Interviewer: An arginine stands out from a loop of our target, a bacterial Fur family transcriptional regulator, with more arginines on the helices around it. Facing it is a 72-residue minibinder.

The target sequence is: MGAPKKHPSDAARSLLRQARLRCTPARVAVLEHIMAVGGPRTHAEVADALADRGFDRATIYRNLTELTEAKIFSRVELGDHVWRFEMRHGGVAEHPHFLCTSCGEVSCLDDVDVAITPKPGAGPAGRSVKKADVTGSRRRGIRSVSEVLLKGTCEQCD

The starting binder is: SLKYFKKFYKEYANDEYFKDFIEDLIEMPDDEKSVKRDFKDLLKYYPDAKKYKNKLIKDFLEWYRELIKRLQ

This is the structural model for those sequences.
Amino acid sequence: MGAPKKHPSDAARSLLRQARLRCTPARVAVLEHIMAVGGPRTHAEVADALADRGFDRATIYRNLTELTEAKIFSRVELGDHVWRFEMRHGGVAEHPHFLCTSCGEVSCLDDVDVAITPKPGAGPAGRSVKKADVTGSRRRGIRSVSEVLLKGTCEQCD
Amino acid sequence: SLKYFKKFYKEYANDEYFKDFIEDLIEMPDDEKSVKRDFKDLLKYYPDAKKYKNKLIKDFLEWYRELIKRLQ
């Protein structure tokens, strides 16, 4: 199998040029794959998905790293000691992930909001930091959340 | 005289990835190390160039240096 003959998509070309990266076949293939799958993927998963196009694994990894350095991708670790790559979302944890603990599949939960509701009668701990108000065991409050990960069993498991 | 790069250029003038690569070099000049690495990666997908790869890379870099002089 020779080099891919597909023209880069307008979106892929625009992203690369804005980051001042040249459109090589492997870089375009890696970028378009991550854009299409819509969720975090490991180096091995990307390399396997593109294996029939003749891209070697070292070239795939180099491009994943370069696209991350260029701030087109983000690199995430989801508690399983495995680095994954996804399209960069510009920062804070407005983008939950789901990890299926049965099959290892990871997905982006773009179509949901995650809400954390205080239990009735619970107040913010910050107002009660004076000595007289502190009774112990109270946790610190949260200033910000950078990441939300849901773990469970996907539809294809069970 | 750049004969290996001119041969490659003539053969692949209509290849969309090569056209994009050349256009990007003209629009977005970069340091020679980065350009060399990307050209080497590009060449992996043109197997006909394998037998003269090193001479091709040498010709390409000389062509690029002349391009940068012209753009100044």
């Amino acid at each position: 199998m020779g080099a891919p003959k597909k023209h880069p998509s307008d979106a892929a070309r625009s992203l690369l040029r804005q980051a001042r990266l040249r459109c090589t076949p492997a870089r375009v293939a890696v970028l378009e794959h991550i854009m299409a799958v819509g969720g975090p993927r490991t180096h091995a998963e990307v390399a396997d998905a593109l294996a029939d196009r003749g891209f070697d694994r070292a070239t795939i990894y180099r491009n994943l790293t370069e696209l991350t350095e260029a701030k087109i991708f983000s690199r995430v670790e989801l508690g399983d000691h495995v680095w994954r790559f996804e399209m960069r979302h510009g920062g804070v944890a407005e983008h939950p992930h789901f990890l299926c603990t049965s099959c290892g599949e990871v997905s982006c939960l773009d179509d949901v909001d995650v809400a954390i509701t205080p239990k009735p009668g619970a107040g913010p701990a910050g107002r009660s930091v004076k000595k007289a108000d502190v009774t112990g065991s109270r946790r610190r409050g949260i200033r910000s959340v950078s990441e939300v990960l849901l773990k469970g069993t996907c539809e294809q498991c069970d | 005289s750049l004969k290996y790069f001119k041969k490659f250029y003539k053969e692949y003038a209509n290849d969309e990835y090569f056209k994009d690569f050349i256009e990007d070099l003209i629009e977005m000049p970069d340091d020679e190390k980065s350009v060399k690495r990307d050209f080497k990666d590009l060449l992996k997908y043109y197997p006909d160039a394998k037998k003269y790869k090193n001479k091709l890379i040498k010709d390409f870099l000389e062509w690029y240096r002349e391009l940068i002089k012209r753009l100044q």

How do they meet?

Designer: That residue is the target's Arg22. The binder's second and third helices cover the site, offering acidic side chains to the arginines and tyrosines to target Pro25. All structures here are computed, and every verdict on binding is a prediction drawn from a modelled interface, not a measurement.

Interviewer: What comes of changing the binder's lysine 44 to glutamine and lysine 50 to arginine?

Designer: The variant is a better predicted binder, and both replacements stay. In the third helix, binder Lys44 pairs with target Asp56 but sits near the positive target Arg62. Glutamine hydrogen-bonds to the target's Asp56 and Thr59 and rests against its Phe55. Relief of repulsion may help, though the replacement at 50, away from the interface, is not tested separately.

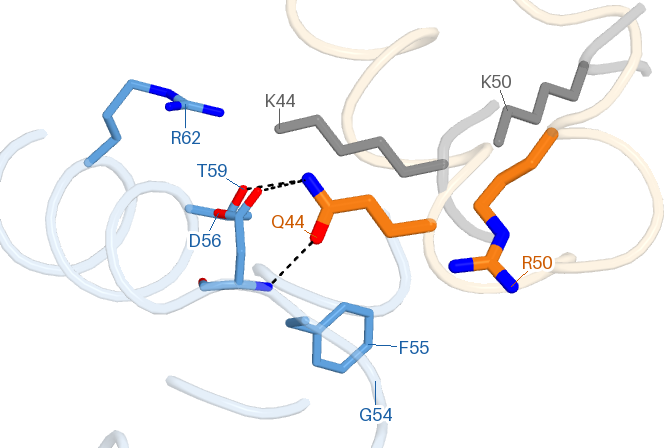
Lysine 44 to glutamine and lysine 50 to arginine, with old side chains gray, new ones orange, and target residues including Phe55, Asp56, Thr59 and Arg62 blue. Each close-up shows one of several predicted models, with close polar atoms joined by dashes; the text follows the consensus of the predictions, so the two can differ.

Interviewer: And serine 34 to valine with leucine 42 to tyrosine?

Designer: Predicted binding is far weaker than for the best design so far. Binder position 34 still grazes target Arg22, and 42 still lies against target Pro25, so the contacts leave the drop unexplained.

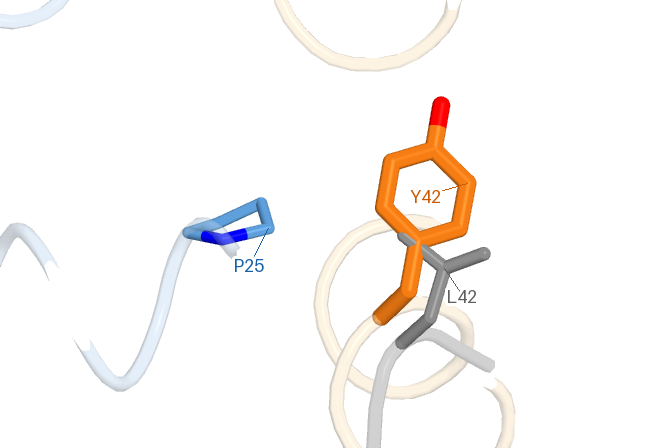
Leucine 42 to tyrosine beside target Pro25.

Interviewer: What about aspartate 24 to valine, methionine 28 to tyrosine, valine 35 to tryptophan and aspartate 38 to glutamine?

Designer: They are predicted to be severely damaging, and no reliable complex emerges. The lost aspartates form salt bridges with the target's Arg17, Arg22 and Arg27, a plausible cost, but the added bulk could also contribute.

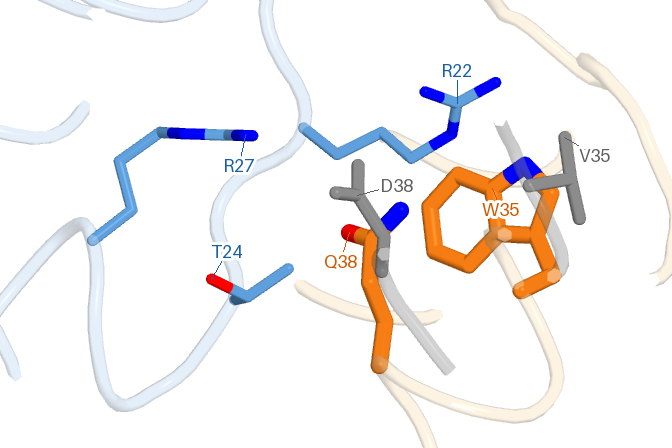
Aspartate 38 to glutamine and valine 35 to tryptophan near target Arg22, Thr24 and Arg27.

Interviewer: Tyrosine 17 to aspartate, arginine 37 to lysine, glutamine 44 to glutamate and proline 47 to lysine?

Designer: The set is predicted to be tolerated, with no real gain, and is not kept. Binder position 17 trades some packing for a salt bridge to target Arg13, and the new Lys37 pairs with target Glu66, while Glu44 brings negative charge near target Asp56. These effects may cancel.

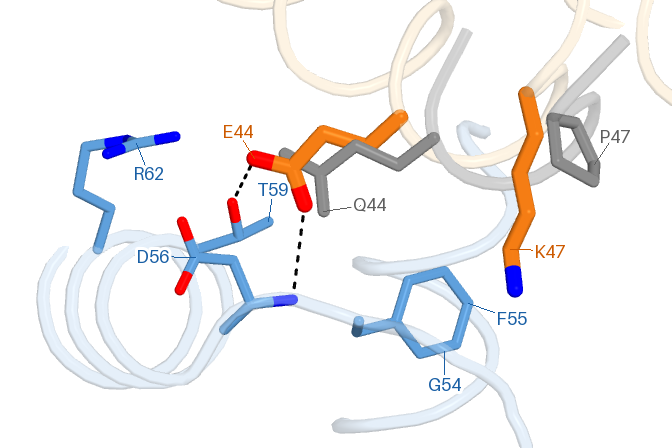
Glutamine 44 to glutamate and proline 47 to lysine, with target Asp56, Thr59 and Arg62.

Interviewer: How does aspartate 31 to serine fare?

Designer: It is predicted to bind more tightly and becomes the best design so far. This loop position has no lasting target contact before or after, so the benefit is presumably indirect. Hydrogen bonds appear from binder Ser34 to target Arg22 and from binder Asp41 to target Thr59.

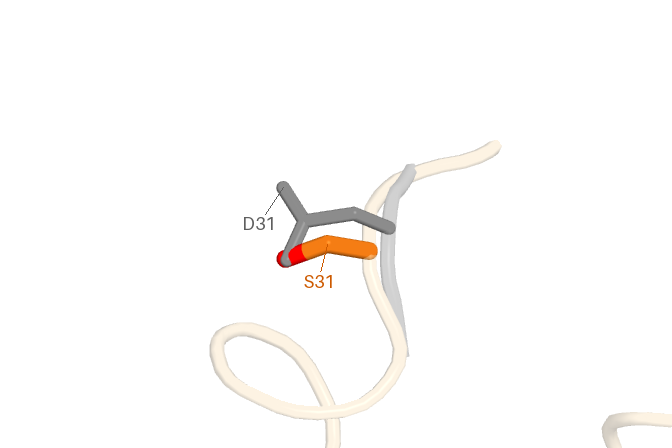
Aspartate 31 to serine, with no target residue near enough to draw.

Interviewer: Serine 34 to aspartate, valine 35 to leucine, aspartate 41 to leucine and glutamine 44 to serine?

Designer: That is a far poorer predicted binder, with no dependable placement on the target. Leucine cannot reproduce binder Asp41's salt bridge to target Arg62 or its hydrogen bond to target Thr59, though the other third-helix replacements may share the blame.

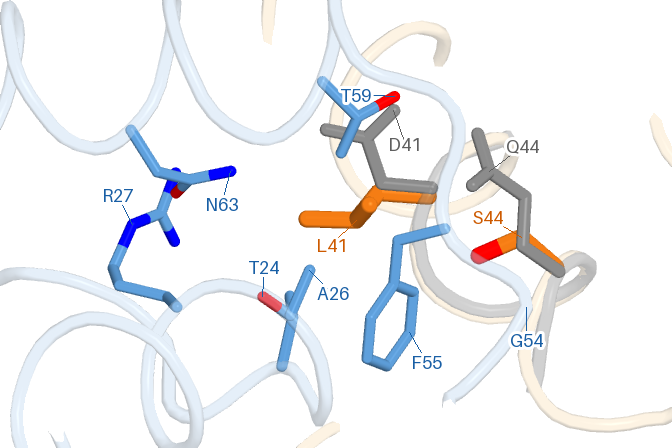
Aspartate 41 to leucine and glutamine 44 to serine, overlaid on the earlier design's pose near target Thr24, Phe55 and Thr59.

Interviewer: What happens with asparagine 14 to aspartate, tyrosine 17 to asparagine, methionine 28 to tyrosine and lysine 40 to glutamate?

Designer: The variant is predicted to bind much more weakly. Binder Tyr17 spreads over the target's Lys6, His7, Pro8, Pro25 and Val28, of which asparagine reaches only Pro25. Unlike the earlier aspartate there, it gains no salt bridge in return, which may be part of the cause.

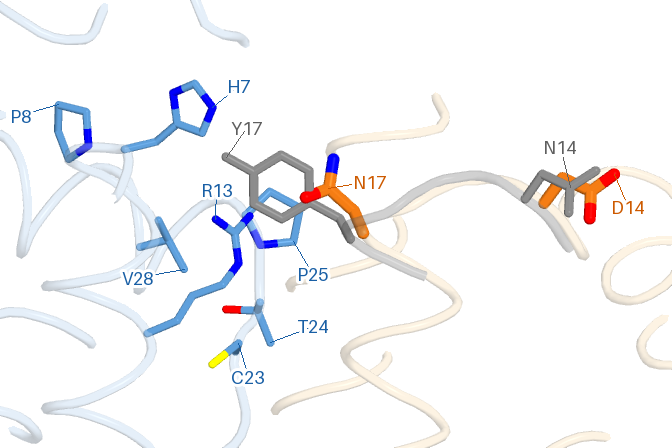
Tyrosine 17 to asparagine and asparagine 14 to aspartate, with target His7, Pro8, Pro25 and Val28.

Interviewer: Aspartate 20 to isoleucine with lysine 55 to glutamate?

Designer: Predicted binding is about unchanged, so the pair is not adopted. In the second helix, binder position 20 gives up salt bridges to target Arg13 and Arg17 and nestles against target Pro8, Arg13 and Cys23. The binder's Glu23 and Glu27 take over those arginines, perhaps evening the trade. Its position 55 stays off the interface.

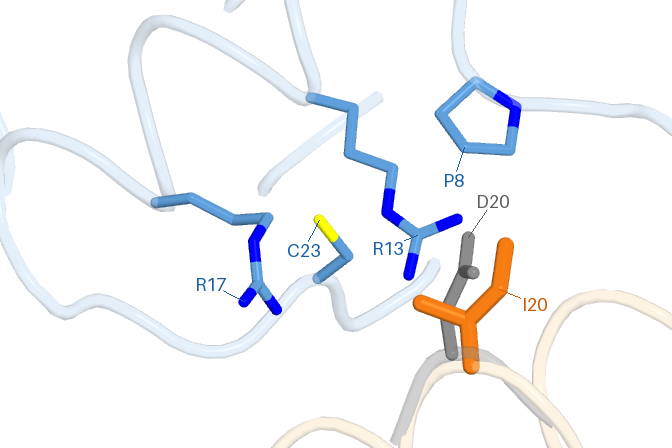
Aspartate 20 to isoleucine among target Pro8, Arg13, Arg17 and Cys23.

Interviewer: And aspartate 20 to isoleucine and lysine 55 to glutamate, together with valine 35 to serine and tryptophan 63 to tyrosine?

Designer: This combination is predicted to be advantageous, and all four carry forward. Binder Ile20 packs as just described. Binder Ser35 hydrogen-bonds to target Arg22, which valine only brushes, while binder Asp30 and Ser34 let go of that arginine. The previous variant points to the two added replacements as the difference. The new bond is a plausible reason, but binder Tyr63, without touching the target steadily, could act through the fold.

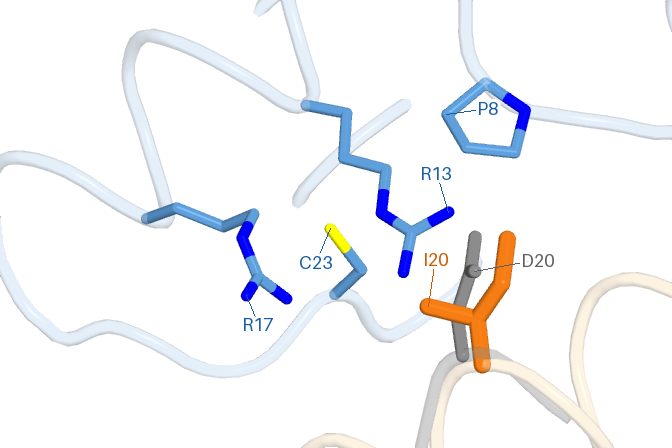
Aspartate 20 to isoleucine in this variant, with target Pro8, Arg13, Arg17 and Cys23.

Interviewer: What of aspartate 24 to glycine and tyrosine 64 to lysine?

Designer: They make a much poorer predicted binder. Glycine loses the salt bridge to target Arg17 and the hydrogen bond to the backbone of target Cys23, and may loosen the helix. Binder Tyr64, in the fourth helix, hydrogen-bonds to target Arg22 in the best design so far, and lysine puts a positive charge there instead. Either could be costly.

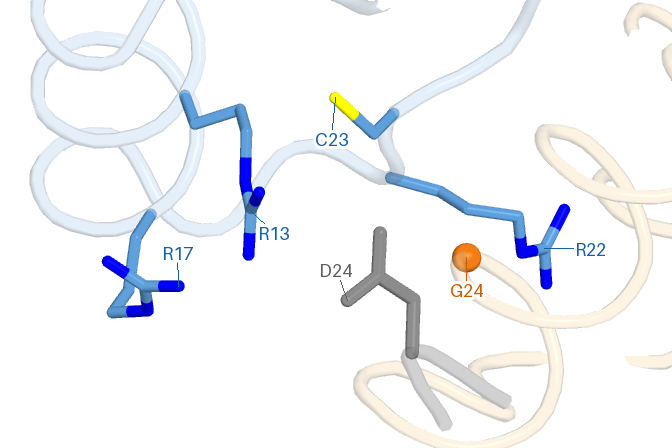
Aspartate 24 to glycine near target Arg17, Arg22 and Cys23.

Interviewer: Phenylalanine 21 to leucine, glutamate 23 to leucine, aspartate 41 to leucine and tyrosine 64 to valine?

Designer: Predicted binding weakens sharply, and the modelled arrangement is too uncertain to read. The target's Arg13, Arg22 and Arg62 each lose a polar partner, a role that hydrocarbon side chains probably cannot fill.

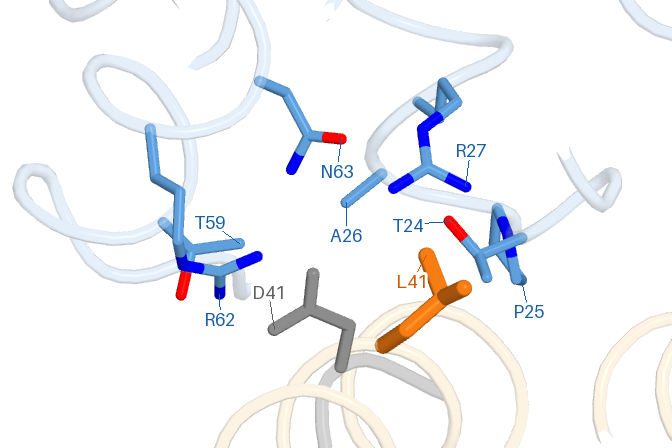
Aspartate 41 to leucine, overlaid on the earlier design's pose near target Thr59, Arg62 and Asn63.

Interviewer: Phenylalanine 21 to leucine with arginine 37 to lysine?

Designer: The pair is predicted to be damaging. Binder position 21 shifts from target Thr24 to target Arg22, and binder Asp41 loses touch with target Thr59 and Asn63. The lysine's new salt bridge to target Glu66 apparently does not compensate.

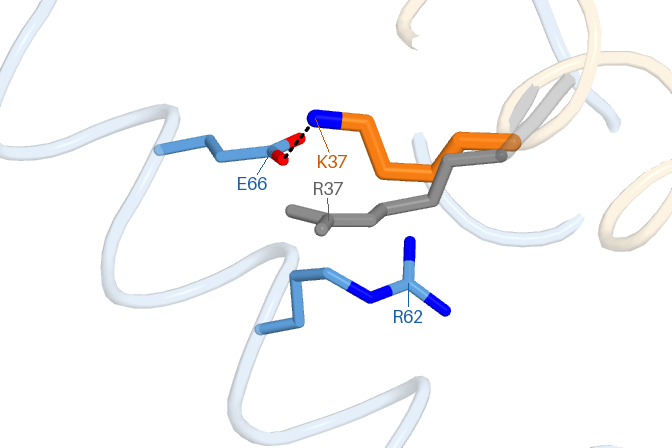
Arginine 37 to lysine beside target Arg62 and Glu66.

Interviewer: What does aspartate 41 to glutamate do?

Designer: It is predicted to bind more weakly. The longer side chain hydrogen-bonds to target Thr24 and Asn63 but no longer pairs with target Arg62. Since the charge is the same, reach seems to matter here.

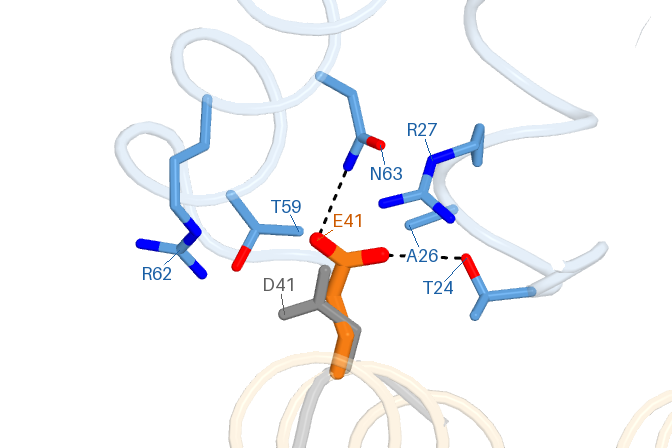
Aspartate 41 to glutamate with target Thr24, Thr59, Arg62 and Asn63.

Interviewer: Tyrosine 17 to glutamine, methionine 28 to glutamine, aspartate 38 to glutamate and leucine 42 to isoleucine?

Designer: The result is a poorer predicted binder. Binder Glu38 keeps the salt bridges to target Arg22 and Arg27, and the isoleucine still meets target Pro25. Both glutamines hydrogen-bond to the target's backbone but pack less widely than their predecessors, which may explain the decline.

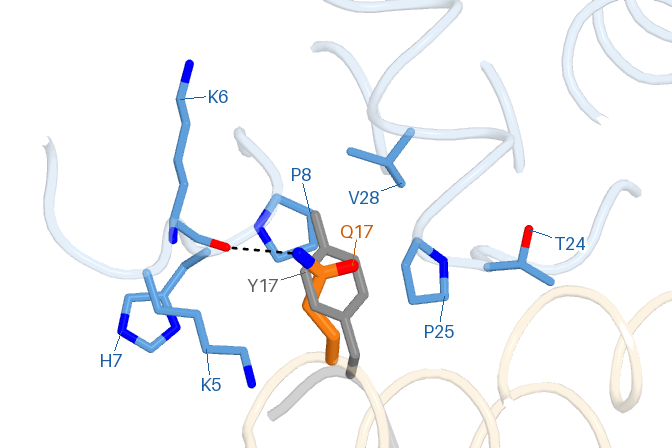
Tyrosine 17 to glutamine near target Lys6, His7, Pro8 and Pro25.

Interviewer: How about tyrosine 17 to isoleucine, aspartate 38 to tyrosine, glutamine 44 to asparagine and tyrosine 45 to isoleucine?

Designer: Far weaker binding is predicted, without a trustworthy docked structure. The variant removes both rings that flank target Pro25 and an acid serving target Arg22 and Arg27, so no single cause can be picked out.

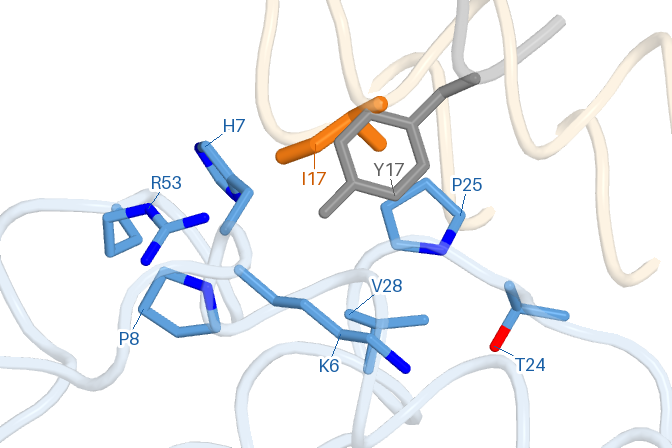
Tyrosine 17 to isoleucine with target Pro8, Thr24, Pro25 and Val28.

Interviewer: And methionine 28 to arginine?

Designer: That replacement is predicted to be damaging. From its binder loop, methionine lies along the target's Arg20, Leu21 and Arg22. Arginine keeps the backbone hydrogen bond to target Arg22, but packs less and is probably repelled by target Arg20.

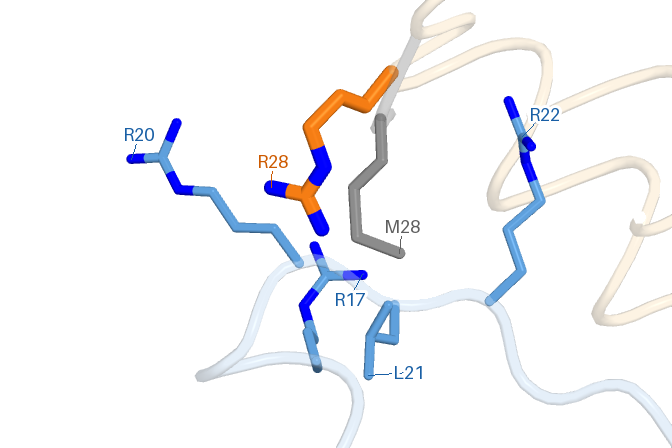
Methionine 28 to arginine beside target Arg20, Leu21 and Arg22.

Interviewer: Phenylalanine 21 to leucine, methionine 28 to glycine, aspartate 41 to proline and glutamine 44 to asparagine?

Designer: This variant is predicted to bind far more weakly and finds no convincing position on the target. Glycine has no side chain to lay along the target loop, while proline removes the charge facing target Arg62 and may distort the third helix.

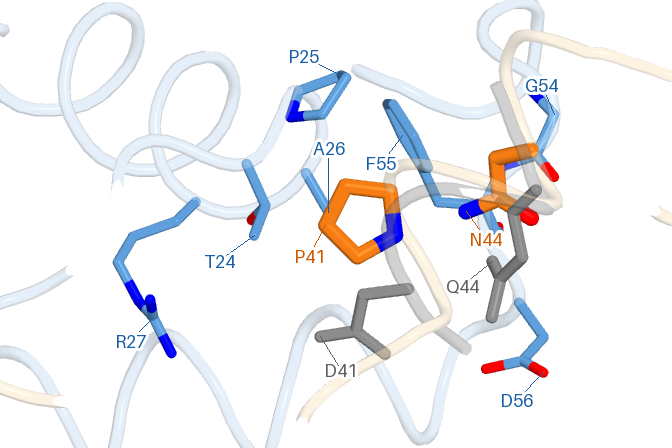
Aspartate 41 to proline and glutamine 44 to asparagine, overlaid on the earlier design's pose near target Pro25, Phe55 and Asp56.

Interviewer: Tyrosine 17 to arginine, glutamate 23 to leucine, serine 34 to aspartate and tyrosine 45 to asparagine?

Designer: Together they give a poorer predicted binder. Binder Arg17 retains only target Pro25 from the tyrosine's patch, and leucine drops the salt bridge to target Arg13. A new hydrogen bond from binder Asn45 to the backbone of target Arg53 seems too little in exchange.

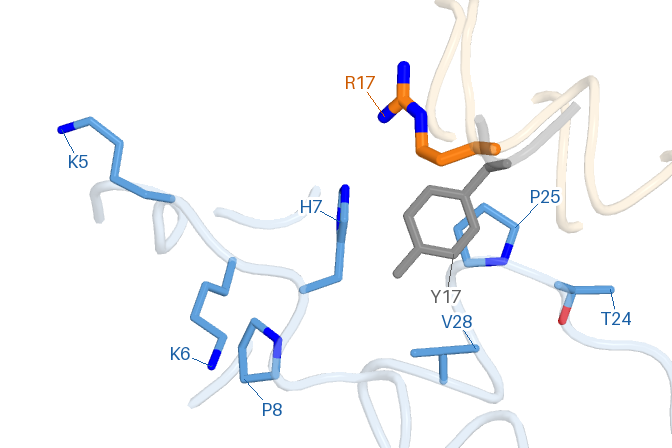
Tyrosine 17 to arginine near target Lys6, His7, Pro8 and Pro25.

Interviewer: What about aspartate 38 to asparagine?

Designer: It is predicted to be highly damaging. Asparagine still touches target Arg22, but the salt bridges to target Arg22 and Arg27 vanish, and the binder's Phe21, Asp24 and Leu25 also lose contacts. With the shape nearly unchanged, the negative charge looks like the crucial feature.

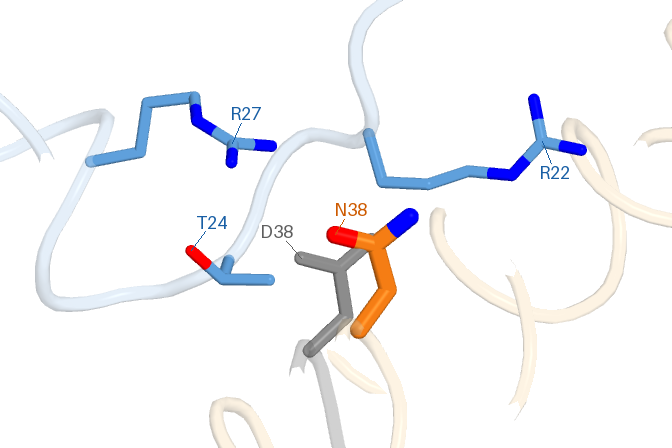
Aspartate 38 to asparagine with target Arg22, Thr24 and Arg27.

Interviewer: Which design is best overall?

Designer: It combines aspartate 20 to isoleucine, aspartate 31 to serine, valine 35 to serine, lysine 44 to glutamine, lysine 50 to arginine, lysine 55 to glutamate and tryptophan 63 to tyrosine. It is a far better predicted binder than the start, with a confidently modelled interface.

Its sequence is: SLKYFKKFYKEYANDEYFKIFIEDLIEMPDSEKSSKRDFKDLLQYYPDARKYKNELIKDFLEYYRELIKRLQ

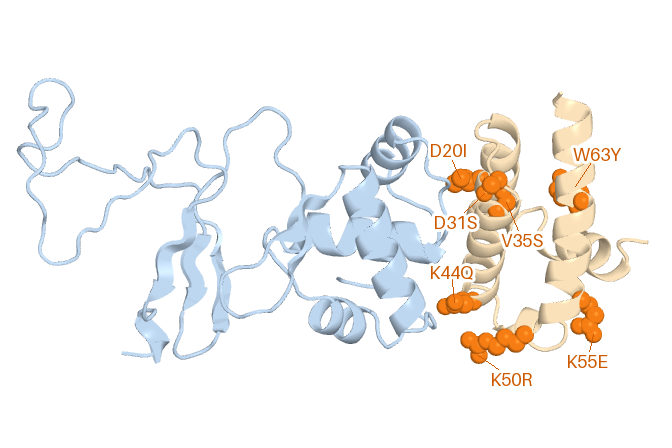
The whole final complex, with the target pale blue, the binder pale orange and side chains that differ from the start as orange spheres.

Interviewer: So what does this target want from a binder?

Designer: The predictions favor acids placed precisely against its arginines. Single replacements make the clearest case for binder Asp38, which needs its charge, Asp41, where the shorter acid does better, and Met28, which is preferred to arginine.

Combined replacements give more tentative support to binder Asp24 against target Arg17, a neutral hydrogen-bonding Gln44, and the hydroxyls of Ser35 and Tyr64 around target Arg22. The binder's Tyr17, Phe21, Leu42 and Tyr45 supply packing around target Thr24 and Pro25, and its position 20 can be hydrophobic when nearby glutamates serve the arginines. The predictions argue against stripping the central acids, putting glycine or proline in the contact helices, surrendering aromatic packing without compensation, or adding positive charge beside the target's Arg20 and Arg22.